# Antibody edits against ribosomal protein L35Ae

The target is 50S ribosomal protein L35Ae from unclassified Candidatus Bathyarchaeota, or possibly one domain of it.

Target sequence: MEAVFIGYRRGPKTQNPREVLIRVRGNPGALIGRKVYWVDPKGRRSVGVIVAKHGCGDVWRARFKRPPPPQLIGSMLQIA

Starting antibody Fv, numbered sequentially along each chain: VH: QVQLVQSGAEVKKPGSSVKVSCKVSGGSFSYYFINWVRQAPGQGLEWMGRIIPIEGHTNYAQKFQGRVTITADESTSTAYMELSSLRSEDTAVYYCAREPFQFILDIWGQGTMVTVSS VL: DIQMTQSPSSLSASVGDRVTITCQASQDIKYYLNWYQHKPGKAPNLLISDASTLQTGVPSRFSGSGSGTHFTFTISSLQPEDIATYYCQHGYSSLSTTFGQGTKLEIK

Structure prediction before any mutation:
Amino acid sequence: MEAVFIGYRRGPKTQNPREVLIRVRGNPGALIGRKVYWVDPKGRRSVGVIVAKHGCGDVWRARFKRPPPPQLIGSMLQIA
Amino acid sequence: QVQLVQSGAEVKKPGSSVKVSCKVSGGSFSYYFINWVRQAPGQGLEWMGRIIPIEGHTNYAQKFQGRVTITADESTSTAYMELSSLRSEDTAVYYCAREPFQFILDIWGQGTMVTVSS
Amino acid sequence: DIQMTQSPSSLSASVGDRVTITCQASQDIKYYLNWYQHKPGKAPNLLISDASTLQTGVPSRFSGSGSGTHFTFTISSLQPEDIATYYCQHGYSSLSTTFGQGTKLEIK
């Protein structure tokens, strides 16, 4: 299952891992708790968790300890 | 229903700039990439660049790098494409299009004719 | 940049004919290939995404197939309203896209 990385959540969190915004293909029903990952240039996986739906559409929030960098905006992430 | 409505036709002199607008109504603006594609007379479709409004992040076709600037105004749900140093070869119809997933362009504006002549 | 080459550049066919257009990519683009219809005086219209996924509201006479570097677009029974130029376009890169040069379809 794929999602597009569209940006970062705007919000005042200093202690928690950064949340990112993803758009999920196919508009699946329940995604909270599902894992999502990106791969860095060295082949290392960074794993996040879908924590909430963002609004009424097909946008979701995912929390990472190491979020995808801005250069990956518009790229596909994998949902496990 | 999502609609992309573009600004009207323009006639420009060589060396000037043009700024075309694309207003999104009936749906989310900030969370979709907005692409710009043009077609010169007798030519095919040519991708120019895109923006994701929530981040202001852009990508430009190499051919237009340095001449094109794409911006977005979330408060008006409007994207803009500015092309500078216009030449006669820039005479074309300019389209905006919505991208829900990696370069799938699902909804298009009606097009804006830009004529560059002396 | 990934180059997209369509064949043929133009063709003429009769109502009811099966029409086939091909698209070749200069490198492997997996299934990330889209097809558009562009009628004079109108905006382009997405028909098929990801090589074979028919868009909502698009008639079932349109279909697409292929992967890698070679893709096929087919109209099973040509209708008068199908007069248009057809374009393929890759979605493989996260940074840029390229359209094919187009195939102009006319009806005899």
């Amino acid at each position: 299952m794929e999602a597009v990385f569209i940006g970062y959540r705007r919000g005042p969190k200093t202690q928690n891992p950064r949340e990112v915004l993803i758009r999920v293909r196919g508009n699946p029903g329940a995604l909270i708790g599902r894992k999502v990952y990106w791969v860095d240039p060295k082949g290392r996986r960074s794993v996040g968790v879908i924590v909430a739906k963002h609004g009424c559409g097909d946008v979701w929030r995912a929390r990472f300890k190491r979020p995808p960098p801005p250069q990956l905006i518009g790229s596909m992430l994998q949902i496990a | 229903q999502v609609q992309l409505v573009q600004s009207g036709a323009e006639v420009k002199k060589p060396g000037s700039s043009v700024k075309v607008s694309c207003k999104v109504s009936g749906g989310s603006f900030s969370y979709y990439f907005i692409n710009w594609v043009r077609q010169a007379p007798g030519q095919g479709l040519e991708w120019m660049g895109r923006i994701i409004p929530i981040e202001g992040h852009t990508n430009y076709a190499q051919k237009f790098q340095g001449r094109v600037t794409i911006t977005a105004d979330e408060s008006t749900s409007t994207a803009y494409m500015e092309l500078s140093s216009l030449r006669s070869e820039d005479t074309a119809v300019y389209y905006c299009a919505r991208e829900p997933f990696q370069f799938i362009l699902d909804i298009w504006g009606q097009g804006t004719m830009v004529t560059v002549s002396s | 940049d990934i180059q997209m080459t369509q064949s043929p550049s133009s063709l003429s066919a009769s109502v009811g004919d099966r029409v086939t257009i091909t698209c070749q990519a200069s490198q492997d683009i997996k299934y990330y290939l889209n097809w558009y219809q562009h009628k004079p005086g109108k905006a382009p219209n997405l028909l098929i995404s990801d090589a074979s996924t028919l868009q909502t509201g698009v008639p079932s006479r349109f279909s697409g197939s292929g992967s890698g570097t070679h893709f096929t677009f087919t109209i099973s029974s040509l209708q008068p309203e199908d007069i248009a130029t057809y374009y393929c376009q890759h979605g493989y890169s996260s940074l840029s896209t390229t359209f094919g040069q187009g195939t102009k379809l006319e009806i005899k």

All structures and binding effects here are predictions, not measurements, and may be mistaken.

## CDR-L2 and the first two heavy loops

Q: With the starting design as the parent, what does light p.Asp50Thr do in CDR-L2?

A: The candidate is predicted to bind far worse and is dropped. Light Asp50 forms a salt bridge with target Arg25, whereas neutral threonine merely rests against it. The backbone hydrogen bond from heavy Tyr31 to target Arg23 also disappears. Losing the charge pair is the likeliest cause.

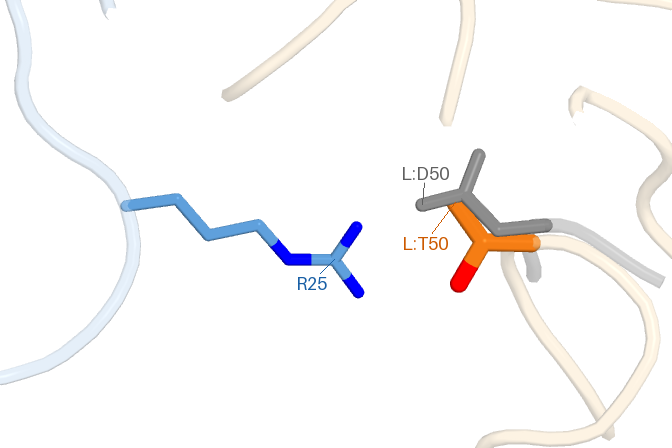
Light p.Asp50Thr beside target Arg25, with the old side chain gray, the new one orange and target residues blue. Only one of the repeated predictions is pictured each time, with dashes for its possible hydrogen bonds; the description keeps to bonds found in a majority of the models.

Q: How does heavy p.Tyr31Ile in CDR-H1 fare together with heavy p.Phe101Val in CDR-H3?

A: The pair is predicted to be very harmful, so the parent stays. Heavy Tyr31 lies against target Ile6, Leu21, His54 and Val59 and hydrogen-bonds to His54 and Arg23. Heavy Phe101 covers target Arg23, Val24 and Arg25. The candidate cannot be placed reliably. Smaller side chains may leave these surfaces unfilled, but neither edit can be singled out.

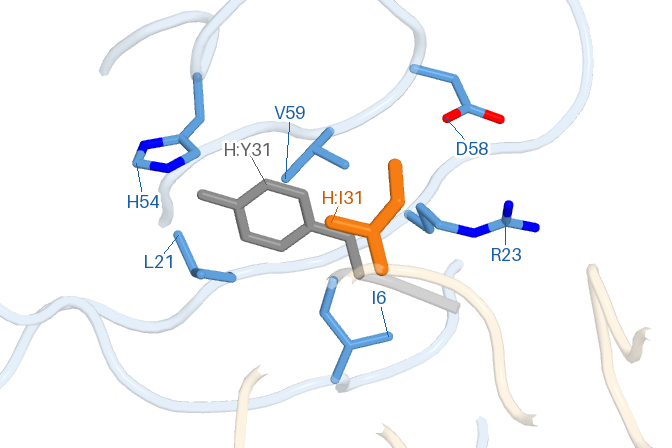
Heavy p.Tyr31Ile with target Ile6, Leu21, Arg23, His54 and Val59.

Q: What follows from heavy p.Phe33Leu in CDR-H1?

A: Predicted binding is worse, and the edit is dropped. The phenylalanine touches target Ile73 and Gly74, while leucine reaches only Gly74. New contacts elsewhere, including heavy Ile52 with target Ile73 and heavy His57 with target Pro70, do not compensate. A flat ring may suit the surface around the glycine better.

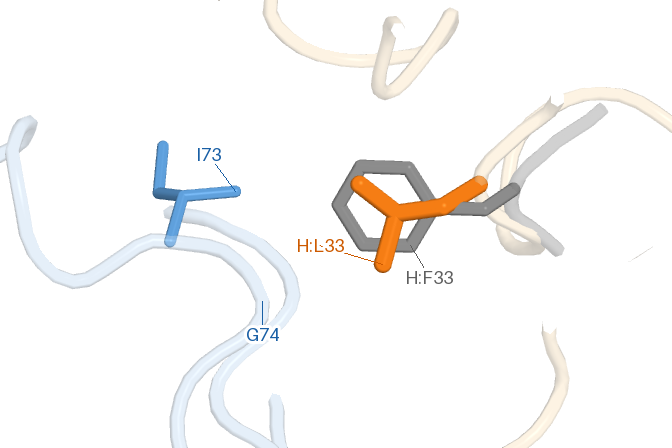
Heavy p.Phe33Leu with target Ile73 and Gly74.

Q: What happens when heavy p.Tyr31Gln is combined with heavy p.Ile52His in CDR-H2?

A: This candidate is predicted to bind much worse and is set aside. In the parent, heavy Ile52 only grazes target Ile6 and Ile73. The edited complex has no dependable arrangement from which to read contacts. Removing the tyrosine ring and putting polar histidine near greasy residues could each contribute.

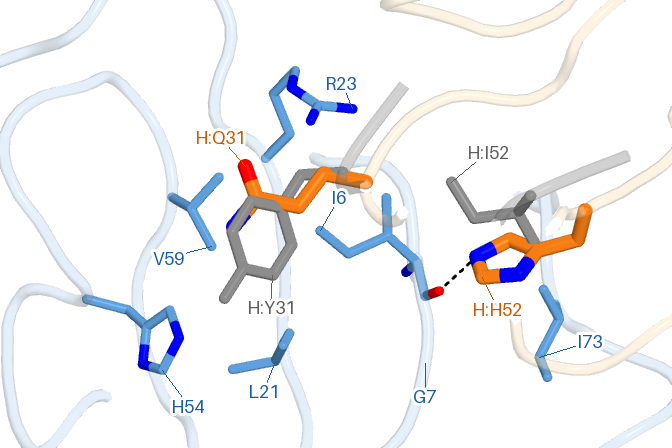
Heavy p.Tyr31Gln and p.Ile52His with target Ile6, Leu21, His54, Val59 and Ile73.

## CDR-L1 and CDR-L3

Q: Does light p.Tyr31Arg in CDR-L1 change anything?

A: It is predicted to be harmless but no help, and the parent is kept. Light Tyr31 hydrogen-bonds to target Glu2. Arginine could in principle pair with that acid, yet it makes no lasting contact with the target. The original bond therefore seems dispensable.

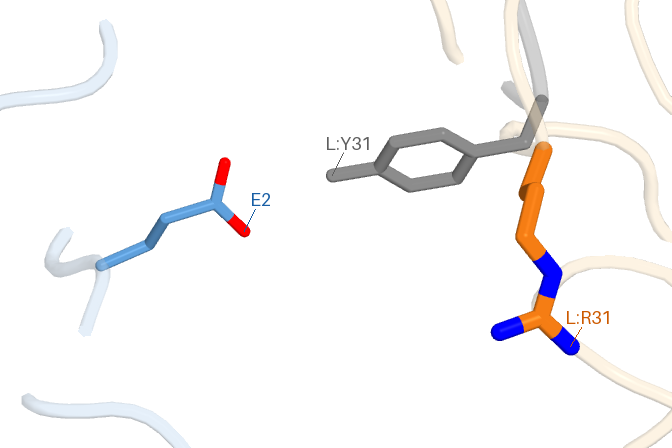
Light p.Tyr31Arg near target Glu2.

Q: What is the effect of light p.Ser94His in CDR-L3?

A: The candidate is predicted to bind better and becomes the parent. Serine touches only target Ser75. Histidine keeps that contact, reaches Leu72 and hydrogen-bonds to the backbone of Gln71, both in a short target helix. Its longer, polar side chain probably spans a gap that serine leaves. Meanwhile, heavy Pro100 replaces heavy Tyr31 in making a backbone hydrogen bond to target Arg23.

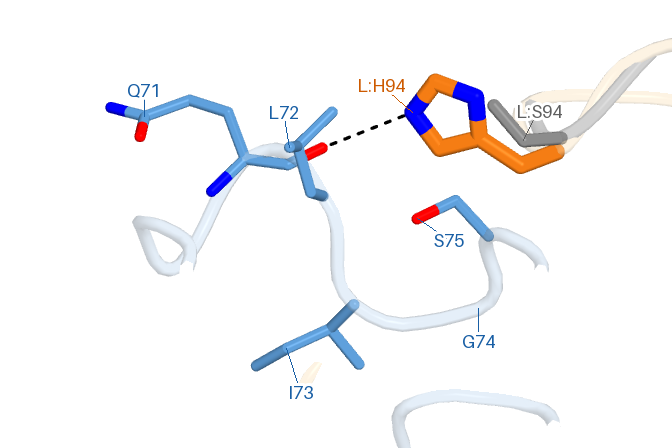
Light p.Ser94His with target Gln71, Leu72 and Ser75.

## The heavy loops over the target's strands

Q: Heavy p.Phe101Tyr adds a hydroxyl to the ring in CDR-H3. With what result?

A: Predicted binding is about the same, so phenylalanine stays. Both rings lie against target Val4, Arg23, Val24 and Arg25. Tyrosine adds hydrogen bonds to target Asp58 and the Val24 backbone. These may only repay the cost of taking the polar groups out of water.

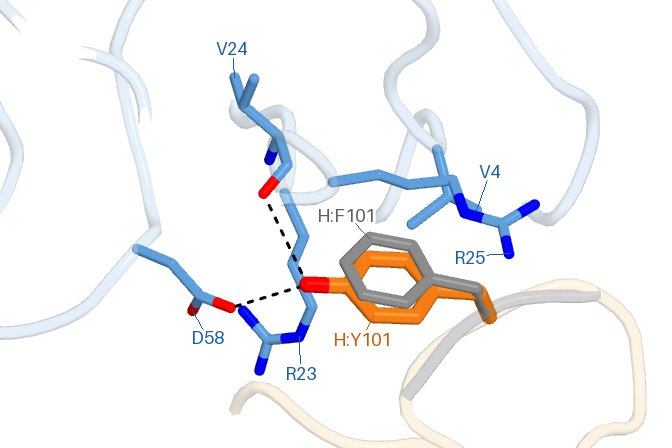
Heavy p.Phe101Tyr with target Val4, Arg23, Val24, Arg25 and Asp58.

Q: How does the same chemical change fare in CDR-H1, as heavy p.Phe33Tyr?

A: The edit is predicted to be neutral and is not carried forward. Tyrosine gives up target Ile73 but stays on Gly74 and hydrogen-bonds to its backbone. Leucine also loses Ile73 and fares worse, which suggests that the ring or the new bond offsets that loss.

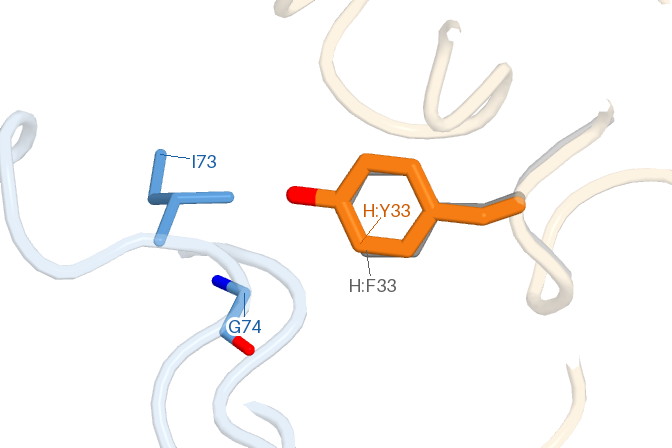
Heavy p.Phe33Tyr with target Ile73 and Gly74.

Q: What comes of heavy p.Ile52Val in CDR-H2?

A: It is predicted to be harmless, with no gain, and the parent stands. Isoleucine now rests on target Ile6, while the shorter valine just brushes Ile6 and Ile73. The backbone bond to target Arg23 returns from heavy Pro100 to heavy Tyr31. The extra carbon of isoleucine appears to contribute little.

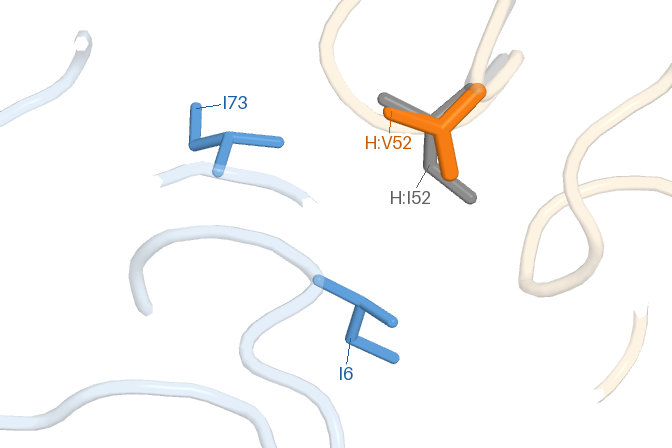
Heavy p.Ile52Val with target Ile6 and Ile73.

Q: How does an acid fare in CDR-H3, with heavy p.Phe101Asp?

A: The candidate is predicted to bind far worse and is discarded. Aspartate forms a salt bridge with target Arg25 and still touches Val4, but it loses Arg23 and Val24. Heavy Tyr31 regains its backbone bond to target Arg23. The new charge pair apparently cannot replace the ring's broad coverage.

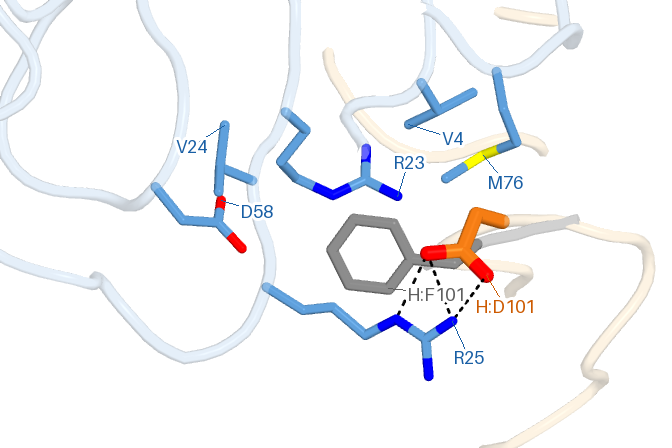
Heavy p.Phe101Asp with target Val4, Arg23, Val24 and Arg25.

## Along CDR-H2

Q: What does heavy p.Glu55Tyr do?

A: It is predicted to be harmful, so glutamate remains. Both side chains touch target Gly7 and Ile73. Glutamate also hydrogen-bonds to the backbone of target Tyr8, whereas tyrosine only leans on that residue. A good acceptor for this strand's backbone seems worth more here than added bulk.

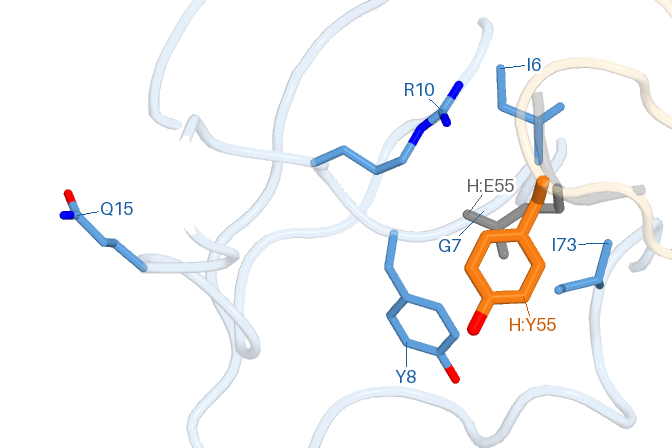
Heavy p.Glu55Tyr with target Gly7, Tyr8 and Ile73.

Q: What about heavy p.Ile52Phe?

A: Much worse binding is predicted, and the parent is unchanged. Isoleucine sits against target Ile6, but with phenylalanine the complex has no trustworthy placement, so contacts cannot explain the result. Since valine is tolerated, the space may be too tight for a ring.

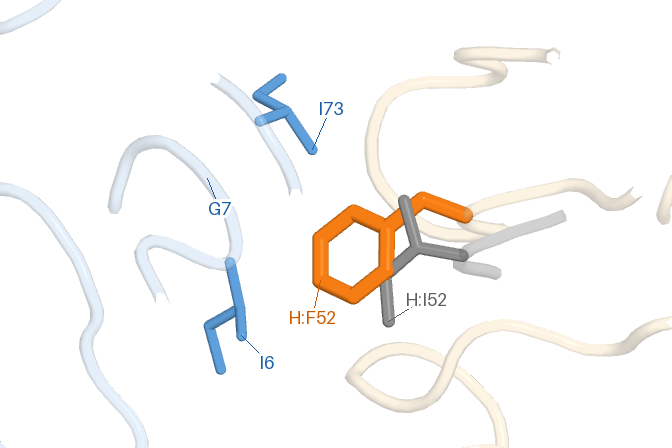
Heavy p.Ile52Phe with target Ile6, Gly7 and Ile73.

Q: How does heavy p.Ile54Tyr fare in the same loop?

A: The edit is predicted to be helpful, and this candidate is the new parent. Isoleucine only skims target Ile6, Arg10 and Leu21. Tyrosine settles against these and against Gly7 and Tyr8. It hydrogen-bonds to the backbones of target Tyr8 and Arg10, and its own backbone bonds to Arg10. Heavy Glu74, in the framework, also recovers the salt bridge to target Arg10 seen in the starting design. A ring with a polar tip plausibly fills an underused hollow.

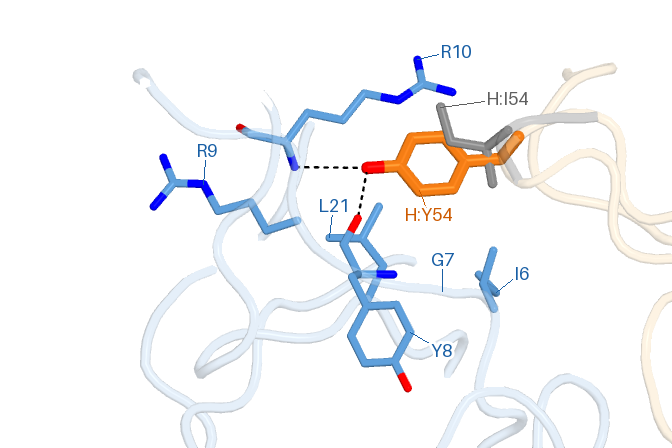
Heavy p.Ile54Tyr with target Ile6, Gly7, Tyr8, Arg10 and Leu21.

## CDR-H3 and CDR-H1

Q: What is the outcome of heavy p.Phe101Asn?

A: This candidate is predicted to bind worse and is not kept. In the current parent the ring spans target Val4, Arg23, Val24, Arg25 and Met76. Asparagine retains only Arg25, although heavy Tyr31 regains its backbone bond to target Arg23. As with aspartate, a small polar group probably leaves too much surface uncovered.

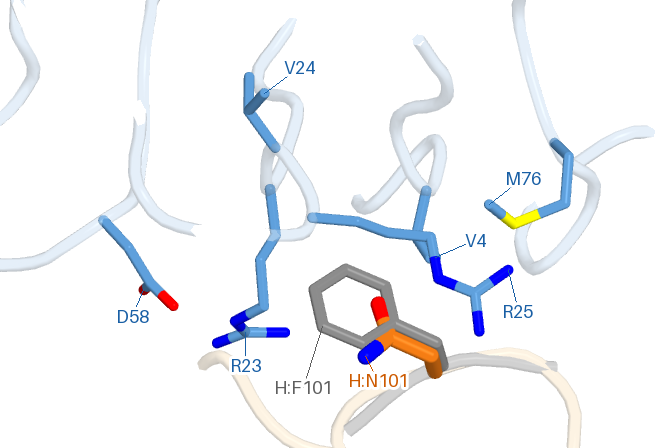
Heavy p.Phe101Asn with target Val4, Arg23, Val24, Arg25 and Met76.

Q: What does a positive charge do in CDR-H1, with heavy p.Tyr32Lys?

A: Predicted binding is essentially unchanged, and tyrosine stays. Lysine still lies along target Arg23, but the tyrosine's hydrogen bond gives way to like charges close together. Heavy Phe101 also loses target Met76. The contacts do not explain why this is tolerated.

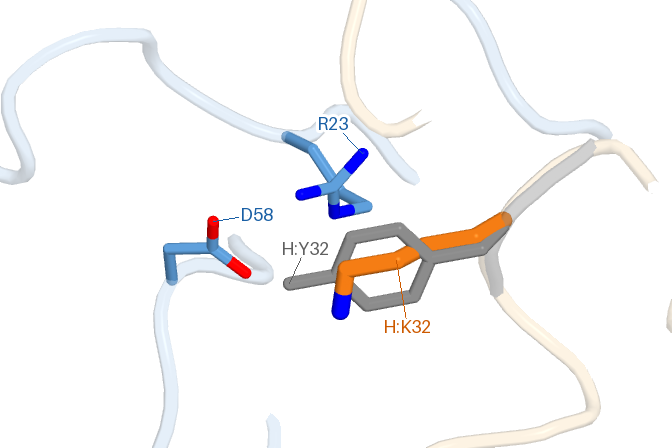
Heavy p.Tyr32Lys with target Arg23 and Asp58.

Q: What happens with heavy p.Pro100Ile and heavy p.Gln102Ile together in CDR-H3?

A: The candidate is predicted to bind better, and both edits enter the parent. Heavy Ile100 keeps the proline's backbone bond to target Arg23. Heavy Ile102 touches target Val4 as well as Met76, which glutamine already reaches. Between them, heavy Phe101 shifts from target Arg23 and Val24 to Glu2 and Ala3. Light Tyr32 gains target Met76, and heavy Tyr32 loses its hydrogen bond to target Arg23. Better nonpolar contact around target Val4 and Met76 is a plausible reason, but neither edit is tested alone.

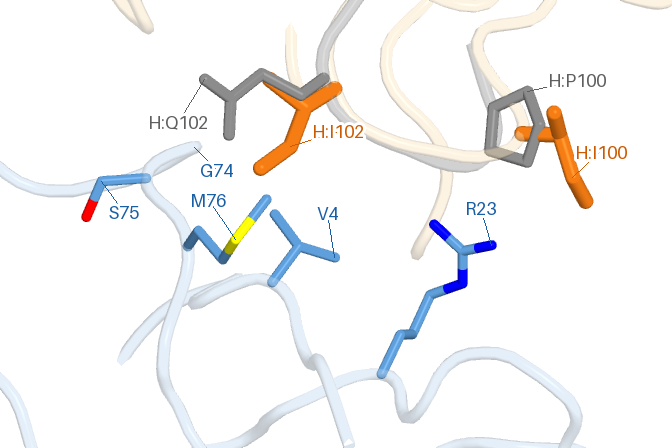
Heavy p.Pro100Ile and p.Gln102Ile with target Val4, Arg23 and Met76.

Q: With isoleucine on either side, how does heavy p.Phe101Leu fare?

A: The edit is predicted to be harmful and is dropped. Phenylalanine reaches target Glu2, Ala3, Val4, Arg25 and Met76, while leucine touches only Val4. Being hydrophobic is apparently not enough, since only the aromatic side chains tried here preserve predicted binding.

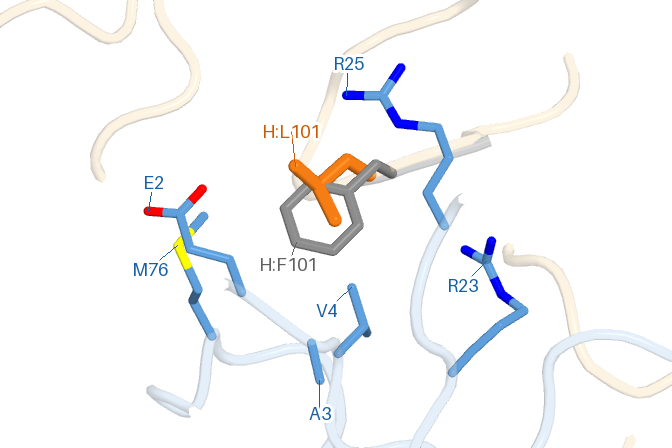
Heavy p.Phe101Leu with target Glu2, Ala3, Val4, Arg25 and Met76.

Q: What does heavy p.Tyr31Asp do in CDR-H1?

A: The candidate is predicted to bind far worse, so the parent stands. Aspartate keeps target Val59 and gains a salt bridge and a backbone bond to Arg23, while heavy Ile100 loses its own bond to that arginine. The tyrosine's contact with target Ile6 and hydrogen bond to His54 are gone. This single edit suggests that the tyrosine matters more than a charge pair, consistent with both earlier candidates that replace it.

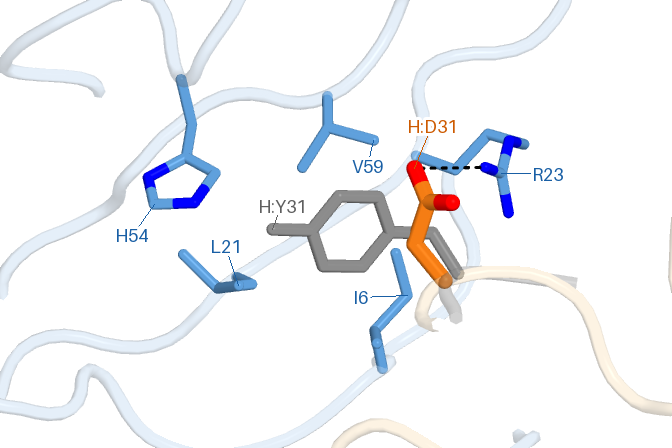
Heavy p.Tyr31Asp with target Ile6, Arg23, His54 and Val59.

## The resulting interface

The best design carries light p.Ser94His and heavy p.Ile54Tyr, p.Pro100Ile and p.Gln102Ile. It is predicted to bind far better than the starting design, and its interface is modelled with confidence.

Final sequence: VH: QVQLVQSGAEVKKPGSSVKVSCKVSGGSFSYYFINWVRQAPGQGLEWMGRIIPYEGHTNYAQKFQGRVTITADESTSTAYMELSSLRSEDTAVYYCAREIFIFILDIWGQGTMVTVSS VL: DIQMTQSPSSLSASVGDRVTITCQASQDIKYYLNWYQHKPGKAPNLLISDASTLQTGVPSRFSGSGSGTHFTFTISSLQPEDIATYYCQHGYSHLSTTFGQGTKLEIK

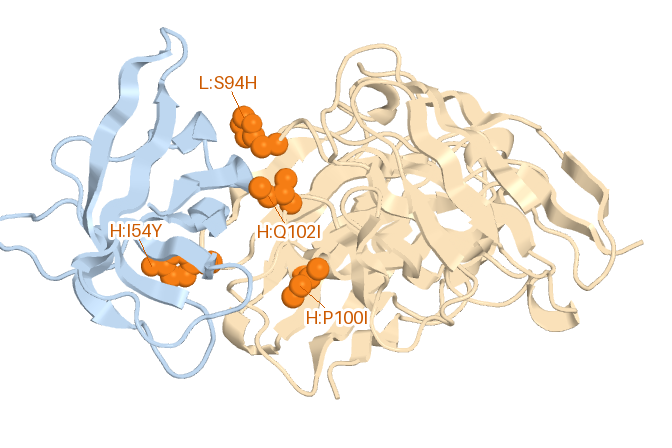
The whole final complex, with the target pale blue, the binder pale orange and the side chains that differ from the start as orange spheres.

The predictions favor aromatic side chains across the target's strands. These are tyrosine at heavy 31 against target Ile6, His54 and Val59, tyrosine at heavy 54 along target Ile6 to Arg10, and phenylalanine or tyrosine at heavy 33 and 101, over target Gly74 and Val4 respectively. Isoleucines at heavy 100 and 102 are favored as a pair, and heavy 52 suits isoleucine or valine.

The favored polar groups have specific partners. Light Asp50 pairs with target Arg25, heavy Glu55 with the target's Tyr8 backbone, and light His94 with the target's Gln71 backbone. Light 31 and heavy 32 appear more forgiving.

The predictions argue against neutralizing light Asp50, placing a ring at heavy 52 or 55, or putting smaller side chains at heavy 31, 33 or 101. At heavy 31 and 101, even a new salt bridge to a target arginine does not make up for the lost ring.